Substitutions in a nanobody against a Terrabacteria DNA-binding protein

The target was a DNA-binding protein from the Terrabacteria group, possibly just one domain of it.

Target sequence: MGAFERPLTCKQISERTGGAISAEAVRSFCHRGPRNHPLPHVRTGRSGKYIHIRPSVFDAWYEEEERRIAG

Starting nanobody, numbered sequentially along the chain: QVQLQESGGGLVQAGGSLRLSCTASGRTFSYLTMGWFRQAPGKDREFVAAISASGSITDNAGSVKGRFTISRDNAKNTVYLQMNSLKPEDTAVYYCAAQPFFYGRPSEYYNYWGQGTQVTVSS

The predicted pose of the binder on its target:
């Protein structure tokens, strides 16, 4: 078993938070401009239509966003 | 989706100590800022303390600073309020509450609420 981490959809990220963060909110974080602390993600599928985020990336981003908002 | 249950309230003499607990159901706890509010009879609900999801940021109301300590144990889905040097003015129903991120003190930012636990401090 390697250290590979399965990427999750925005809906699955939302489910990971128990709905505290909606799937639409997760998607919105991904669409932020580069200077507005965007959620790192990859686009997959034929047209790059699908957004995937590794859980560890989301958790690290969330902690940083907490500090950014608290300010 | 998140259910919060407070415990640990009761009657205590002025100068005494009490520890409140609030347990959350489900997996959401580690993504939630947890807070404590209190409401005395005839008064507005007021902010007491909050702790960020990671536990790295805490905020305490001025009236309890140095006397109350908020902490959390994410493995147990539990937030604590250690209340020392209690005064009769601390008498209130204490509510556990939760919000995503750490938007601020106003109760309007908190999406999830417990039912409250009574704390009574006698002189």
């Amino acid at each position: 078993m390697g250290a590979f981490e399965r990427p999750l959809t925005c809906k699955q990220i939302s489910e990971r938070t128990g709905g505290a963060i909606s799937a639409e909110a997760v998607r919105s974080f991904c669409h932020r401009g580069p200077r507005n602390h965007p959620l790192p993600h990859v686009r997959t599928g034929r047209s790059g239509k699908y957004i995937h985020i590794r859980p560890s990336v989301f958790d690290a981003w969330y902690e940083e966003e907490e500090r950014r908002i608290a300010g | 989706q998140v259910q919060l249950q407070e415990s640990g309230g009761g009657l205590v003499q002025a100068g005494g100590s009490l520890r409140l607990s609030c347990t959350a159901s489900g997996r959401t706890f580690s993504y939630l800022t947890m807070g404590w509010f209190r409401q005395a009879p005839g008064k507005d609900r007021e902010f007491v303390a909050a702790i960020s999801a990671s536990g790295s940021i805490t905020d305490n109301a001025g009236s309890v600073k140095g006397r109350f300590t908020i902490s959390r144990d994410n493995a147990k889905n539990t937030v604590y309020l250690q209340m020392n040097s209690l005064k009769p003015e601390d008498t209130a129903v204490y509510y556990c509450a939760a919000q995503p991120f750490f938007y601020g003190r106003p109760s309007e930012y908190y999406n999830y609420w417990g039912q409250g636990t009574q704390v009574t401090v006698s002189s």

All structures and outcomes here were computed, not measured in an experiment.

Relative to the starting design, S54R was predicted to disfavor complex formation. Ser54, in the binder's CDR2, had rested against the target's Glu63. Arginine might seem a natural partner for a glutamate, but the variant could not be placed reliably on the target, so no new contacts explained the loss. The starting design remained the current lead.

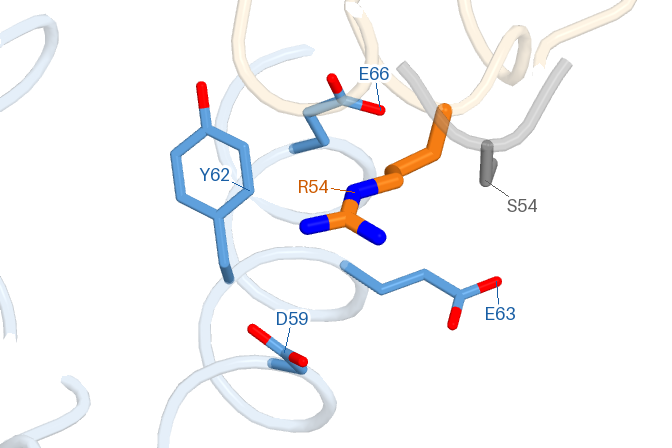
S54R near target Asp59, Tyr62, Glu63 and Glu66, with the old side chain gray, the new one orange and target residues blue. Only one of the repeated predictions is pictured each time, with dashes for its possible hydrogen bonds; the text follows the consensus of the predictions, so the two can differ.

Carrying I57W+F101I, the binder was expected to bind worse than the current lead. Ile57 in CDR2 had touched target Arg67, while Phe101 in CDR3 had nestled among target Ile21, Phe29, Trp61, Tyr62, Glu65, Glu66 and Ile69. No dependable complex emerged. Removing a ring from that largely hydrophobic patch was a plausible cause, though the bulky tryptophan could also have contributed.

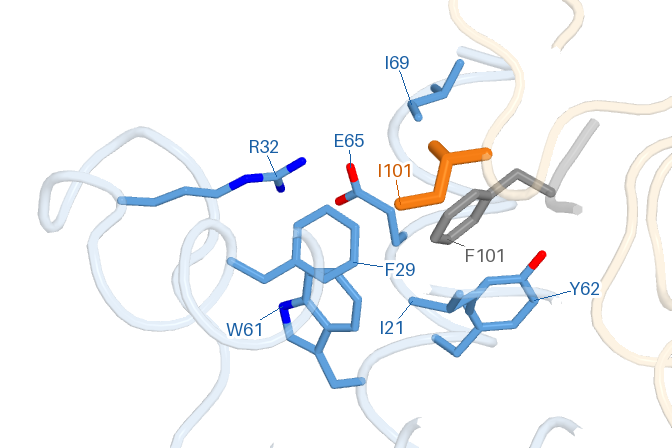
F101I among target Ile21, Phe29, Trp61, Tyr62 and Ile69.

T28S came out stronger than the current lead in the prediction. In CDR1, Thr28 had lain against target Thr17 and Gly18, where a helix gives way to a loop, and serine kept only Gly18. Binder Arg27 gained a hydrogen bond to the backbone of target Glu15, and binder Leu32 reached target Ala20, while binder Tyr31 stopped packing against target Arg16. Dropping a methyl group may have let CDR1 settle more comfortably. T28S was carried forward.

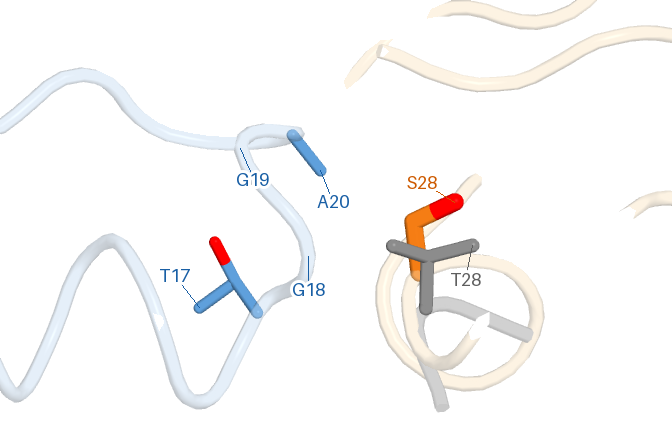
T28S beside target Thr17, Gly18, Gly19 and Ala20.

The computed outcome of L32G+F102L for target engagement was a large loss. Leu32 in CDR1 had covered target Ala20, whereas Phe102 in CDR3 had only grazed target Ile69 and Ala70. The variant had no convincing bound arrangement. Glycine removes a hydrophobic side chain and loosens the backbone, which may have hurt, but the pair did not separate its effect from that of F102L.

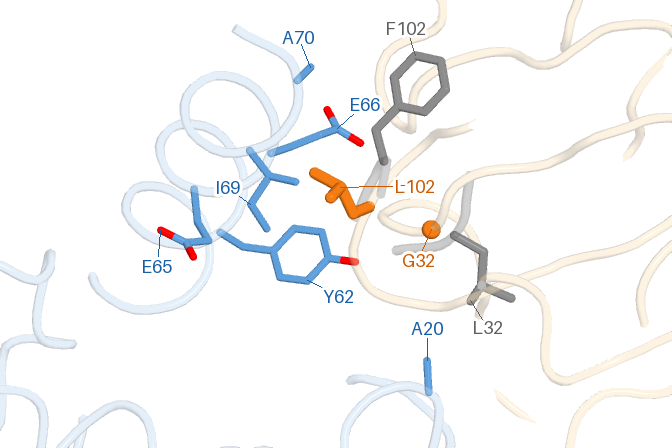
L32G+F102L overlaid on the earlier design's pose, with target Ala20, Tyr62, Ile69 and Ala70.

Compared with the current lead, L32I+F101W was predicted to strongly disfavor complex formation. Binder Leu32 had met target Ala20, and binder Phe101 had occupied the patch around target Trp61 and Tyr62. Where their replacements would sit stayed uncertain. Both remained hydrophobic, so shape may have been the issue, through either isoleucine's branch near the backbone or tryptophan's larger ring system.

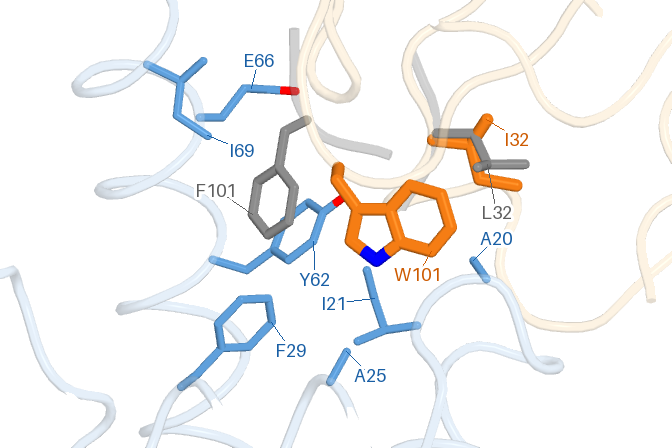
L32I+F101W superimposed on the earlier design's pose, with target Ala20, Ile21, Phe29, Tyr62 and Ile69.

With S28I+P100S, the binder was modelled as binding far worse than the current lead. Binder Ser28 had contacted target Gly18, and Pro100 in CDR3 had leaned on target Ile21. The variant gave no trustworthy structure. Isoleucine may have crowded a spot where trimming threonine had helped, and serine may have been a poor partner for the nonpolar Ile21.

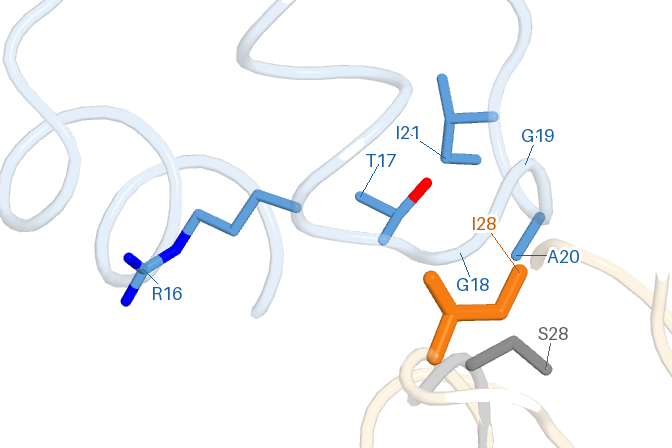
S28I overlaid on the earlier design's pose, along target residues Arg16 to Ile21.

Against the current lead, predicted binding for Y31K+A53L was far weaker. Tyr31 in CDR1 had hydrogen bonded to target Arg16 and Asp59 and packed against Thr17, Phe58, Asp59 and Tyr62. Ala53 in CDR2 had made a backbone hydrogen bond with target Glu66. No reliable placement was found. A flexible, charged lysine would probably replace an aromatic ring poorly, and leucine may have been too large so near the target helix.

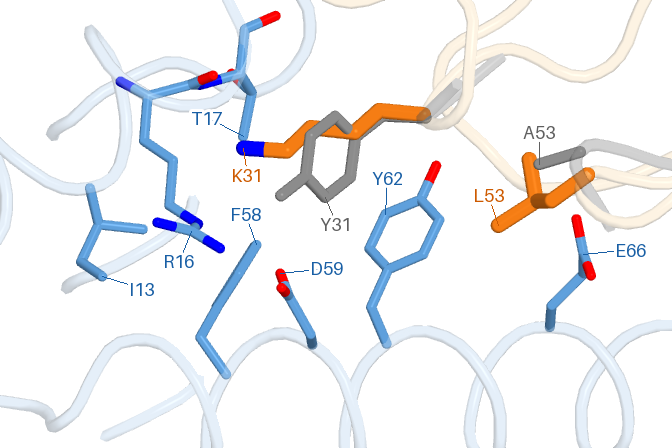
Y31K+A53L laid over the earlier design's pose, with target Arg16, Thr17, Phe58, Asp59, Tyr62 and Glu66.

The predicted result of Y31W+S56R was an improvement in target engagement. Binder Trp31 gave up tyrosine's hydrogen bonds to target Arg16 and Asp59 but kept Thr17, Phe58 and Tyr62 as packing partners. In CDR2, Ser56 had lacked a steady contact, and arginine put a positive charge near the target's own Arg67.

Elsewhere, binder Arg27 bonded to the backbone of target Arg16, binder Ala53 met target Tyr62, and binder Ser54 gained a backbone hydrogen bond with target Glu66. Binder Pro100 and Phe101 both left target Ile21, and Phe101 lost its backbone bond with Tyr62. The broader ring and closer CDR2 contacts may have outweighed those costs, though neither substitution was tried alone. Both joined the current lead.

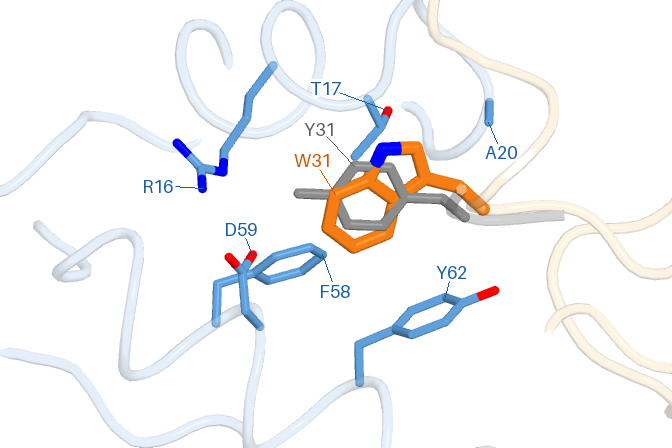
Y31W among target Arg16, Thr17, Phe58, Asp59 and Tyr62.

Relative to the current lead, A53S+P100V seemed in the model to favor complex formation. Binder Ser53 kept alanine's backbone bond with target Glu66 and exchanged simple packing for hydrogen bonds to Tyr62 and Glu66. Binder Val100 lost proline's backbone bond with target Tyr62 but restored the contact with Ile21, while binder Ser28 came off target Gly18. A small hydroxyl beside polar groups and a nonpolar side chain beside isoleucine both made chemical sense, and either could have helped. Both were kept.

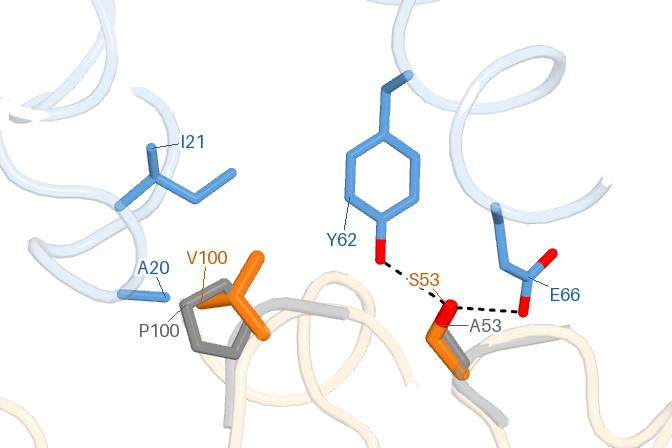
A53S+P100V with target Ala20, Ile21, Tyr62 and Glu66.

Carrying S54R on this newer background, the binder was predicted to bind much like the current lead. Binder Ser54 had been hydrogen bonding to target Glu66, and arginine instead formed a salt bridge with Glu63, as did binder Arg56. Binder Thr33 and Ser52 picked up Glu66, but binder Val2 and Leu32 left target Ala20, and binder Ser53 lost its bond to target Tyr62. Gains and losses apparently cancelled, and the substitution was not kept.

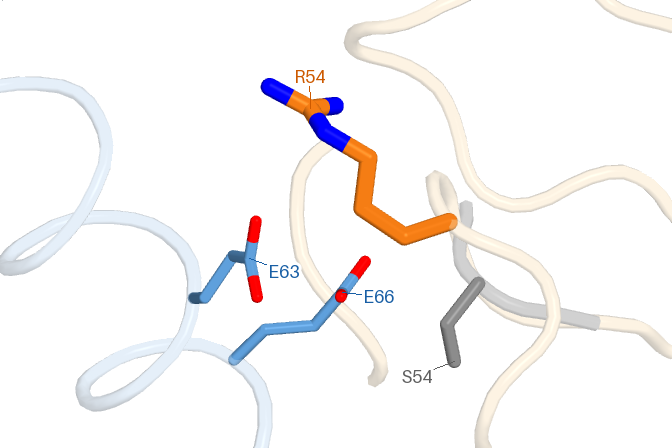
S54R beside target Glu63 and Glu66.

W31F was far weaker than the current lead in computed binding. Binder Phe31 touched the same target residues as tryptophan had, Thr17, Phe58 and Tyr62. The Ala20 packing on the target and binder Ser53's bond to Tyr62 disappeared, while new contacts included a salt bridge from binder Arg56 to target Glu63. Similar shifts had been harmless overall with S54R, so they did not explain the drop. Perhaps phenylalanine offered neither tryptophan's broad surface nor tyrosine's hydrogen bonds.

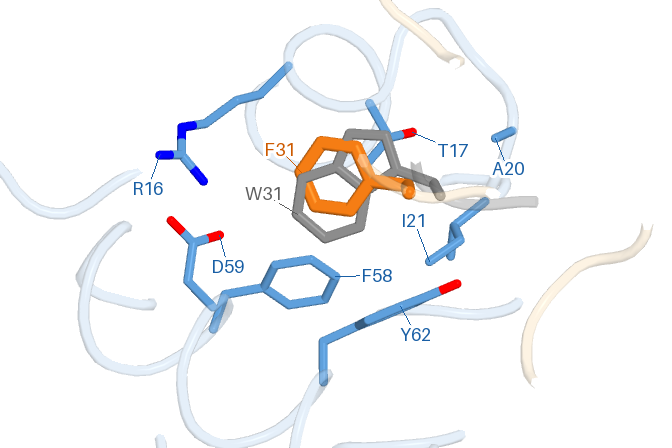
W31F among target Thr17, Ala20, Phe58 and Tyr62.

For R27K+Y103R, the modelled effect on target engagement was a loss. Lys27 in CDR1 preserved arginine's bond to the backbone of target Glu15 and added packing against Arg16 and Gly18. In CDR3, Tyr103 had rested on target Ile69, which arginine hardly reached. Binder Tyr112 also lost its bonds to the backbone of target Gly19 and Ala20, and framework Val2 of the binder left Ala20. The contacts pointed more toward position 103, without isolating it.

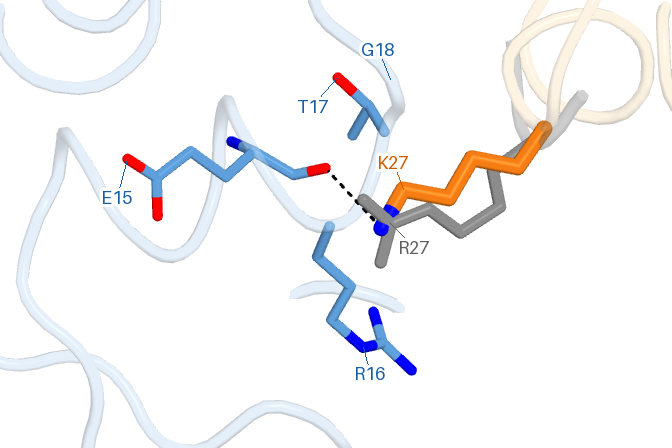
R27K next to target Glu15, Arg16, Thr17 and Gly18.

Compared with the current lead, R27K+S54R was predicted to leave complex formation about unaffected. This time binder Lys27 lost the bond to target Glu15 and only brushed that stretch, while binder Ser28 bonded to the backbone of target Gly18. Binder Arg54 again traded target Glu66 for a salt bridge with Glu63, with much the same shifts as before. Lysine thus looked tolerable at position 27, at least alongside S54R, but the current lead stayed unchanged.

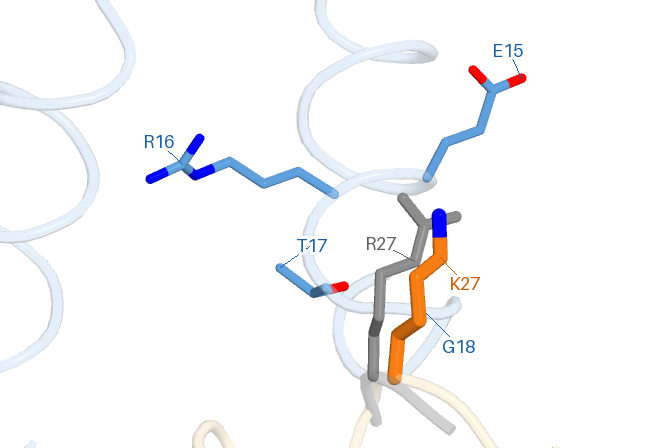
R27K along the target segment from Glu15 to Gly18.

With R27G+F101D, the binder was expected to bind far worse than the current lead. The substitutions removed the arginine that had bonded to target Glu15 and the ring that had lain against target Trp61, Tyr62, Glu65, Glu66 and Ile69. The resulting complex was too uncertain to read. Aspartate would bring a negative charge among hydrophobic groups and glutamates, a likely penalty, although glycine may have added to it.

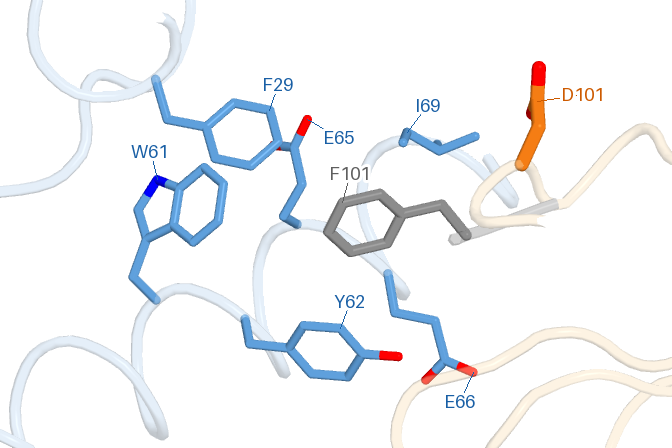
F101D overlaid on the earlier design's pose, with target Trp61, Tyr62, Glu65, Glu66 and Ile69.

Set against the current lead, R27H+F102L gave far weaker predicted binding. Binder Arg27 had reached the backbone of target Glu15, and binder Phe102 had just skimmed target Ile69. The variant found no well-defined position on the target. Histidine is shorter than arginine or lysine and usually uncharged, so it may have been a poor partner for that backbone.

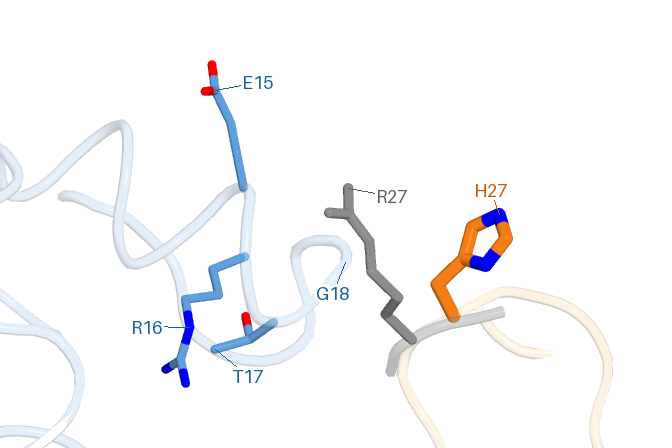
R27H near target Glu15, Arg16, Thr17 and Gly18.

The computed outcome of F102L alone was a loss of target engagement. Like phenylalanine, binder Leu102 made only glancing contact with target Ile69, and binder Ser28 even gained a contact with target Ala20, so the contacts did not explain the result. The ring may have supported the shape of CDR3. The loss was smaller than with R27H+F102L, suggesting that histidine had carried a cost of its own.

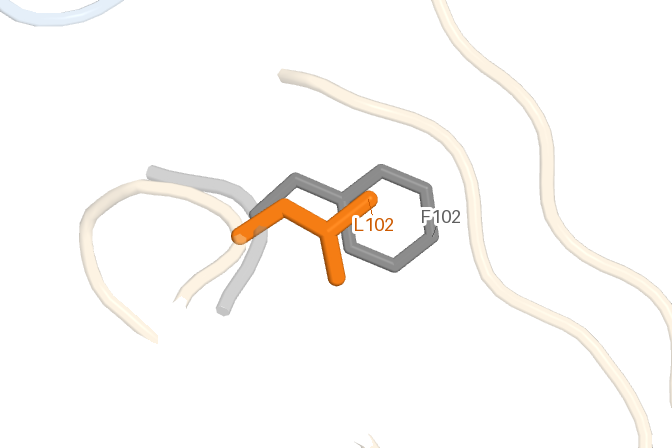
F102L, with no target residue near enough to be drawn.

Relative to the current lead, Y103I was predicted to disfavor complex formation heavily. Binder Tyr103 had packed against target Ile69, but isoleucine scarcely met it. Binder Val2 left target Ala20, and binder Ser53 and Ser54 lost hydrogen bonds to target Tyr62 and Glu66, respectively, although binder Arg56 gained a salt bridge with target Glu63. Together with the earlier arginine variant, this suggested that position 103 benefited from a broad, flat ring.

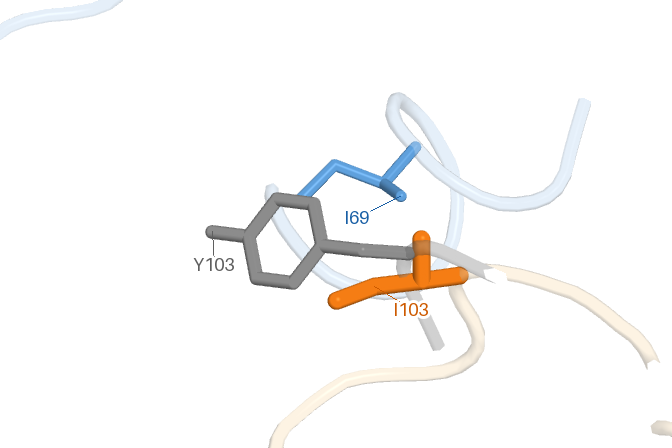
Y103I beside target Ile69.

The best design overall carried T28S+Y31W+A53S+S56R+P100V. It was predicted to bind far better than the starting nanobody, with moderate confidence in the modelled interface.

Final sequence: QVQLQESGGGLVQAGGSLRLSCTASGRSFSWLTMGWFRQAPGKDREFVAAISSSGRITDNAGSVKGRFTISRDNAKNTVYLQMNSLKPEDTAVYYCAAQVFFYGRPSEYYNYWGQGTQVTVSS

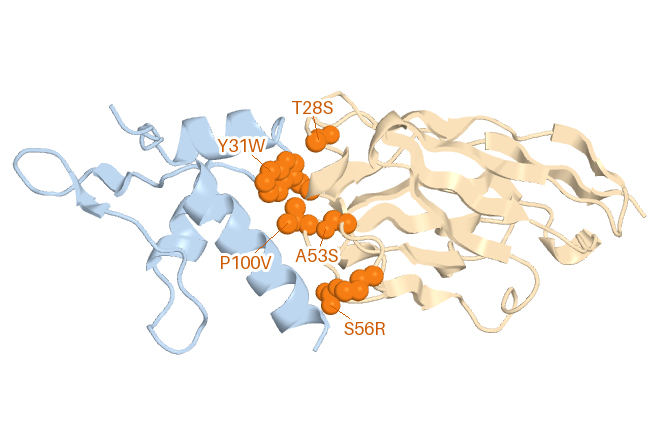
The whole final complex, with the target pale blue, the binder pale orange and the side chains that differ from the start as orange spheres.

For this target, the predictions favored aromatic binder side chains along the target helix containing Tyr62: Trp31 against target Phe58 and Tyr62 and nearby Thr17, Phe101 against the stretch from Trp61 to Ile69, and Tyr103 on Ile69. Binder Phe102 was worth keeping despite its minimal contact. Around these, the favored design had nonpolar Leu32 and Val100 facing target Ala20 and Ile21, a small serine at 28, and a long, basic residue at 27 reaching the backbone of target Glu15. Its CDR2 offered Ser53, Ser54 and Arg56 to target Glu66, although the changes at 53, 56 and 100 had only succeeded as parts of pairs.

The predictions argued against phenylalanine at binder position 31 and against the aliphatic replacements tried at 102 and 103. Every variant that replaced binder Leu32 or Phe101 also lost ground, always alongside another substitution, and a new salt bridge to target Glu63 never came with a net predicted gain.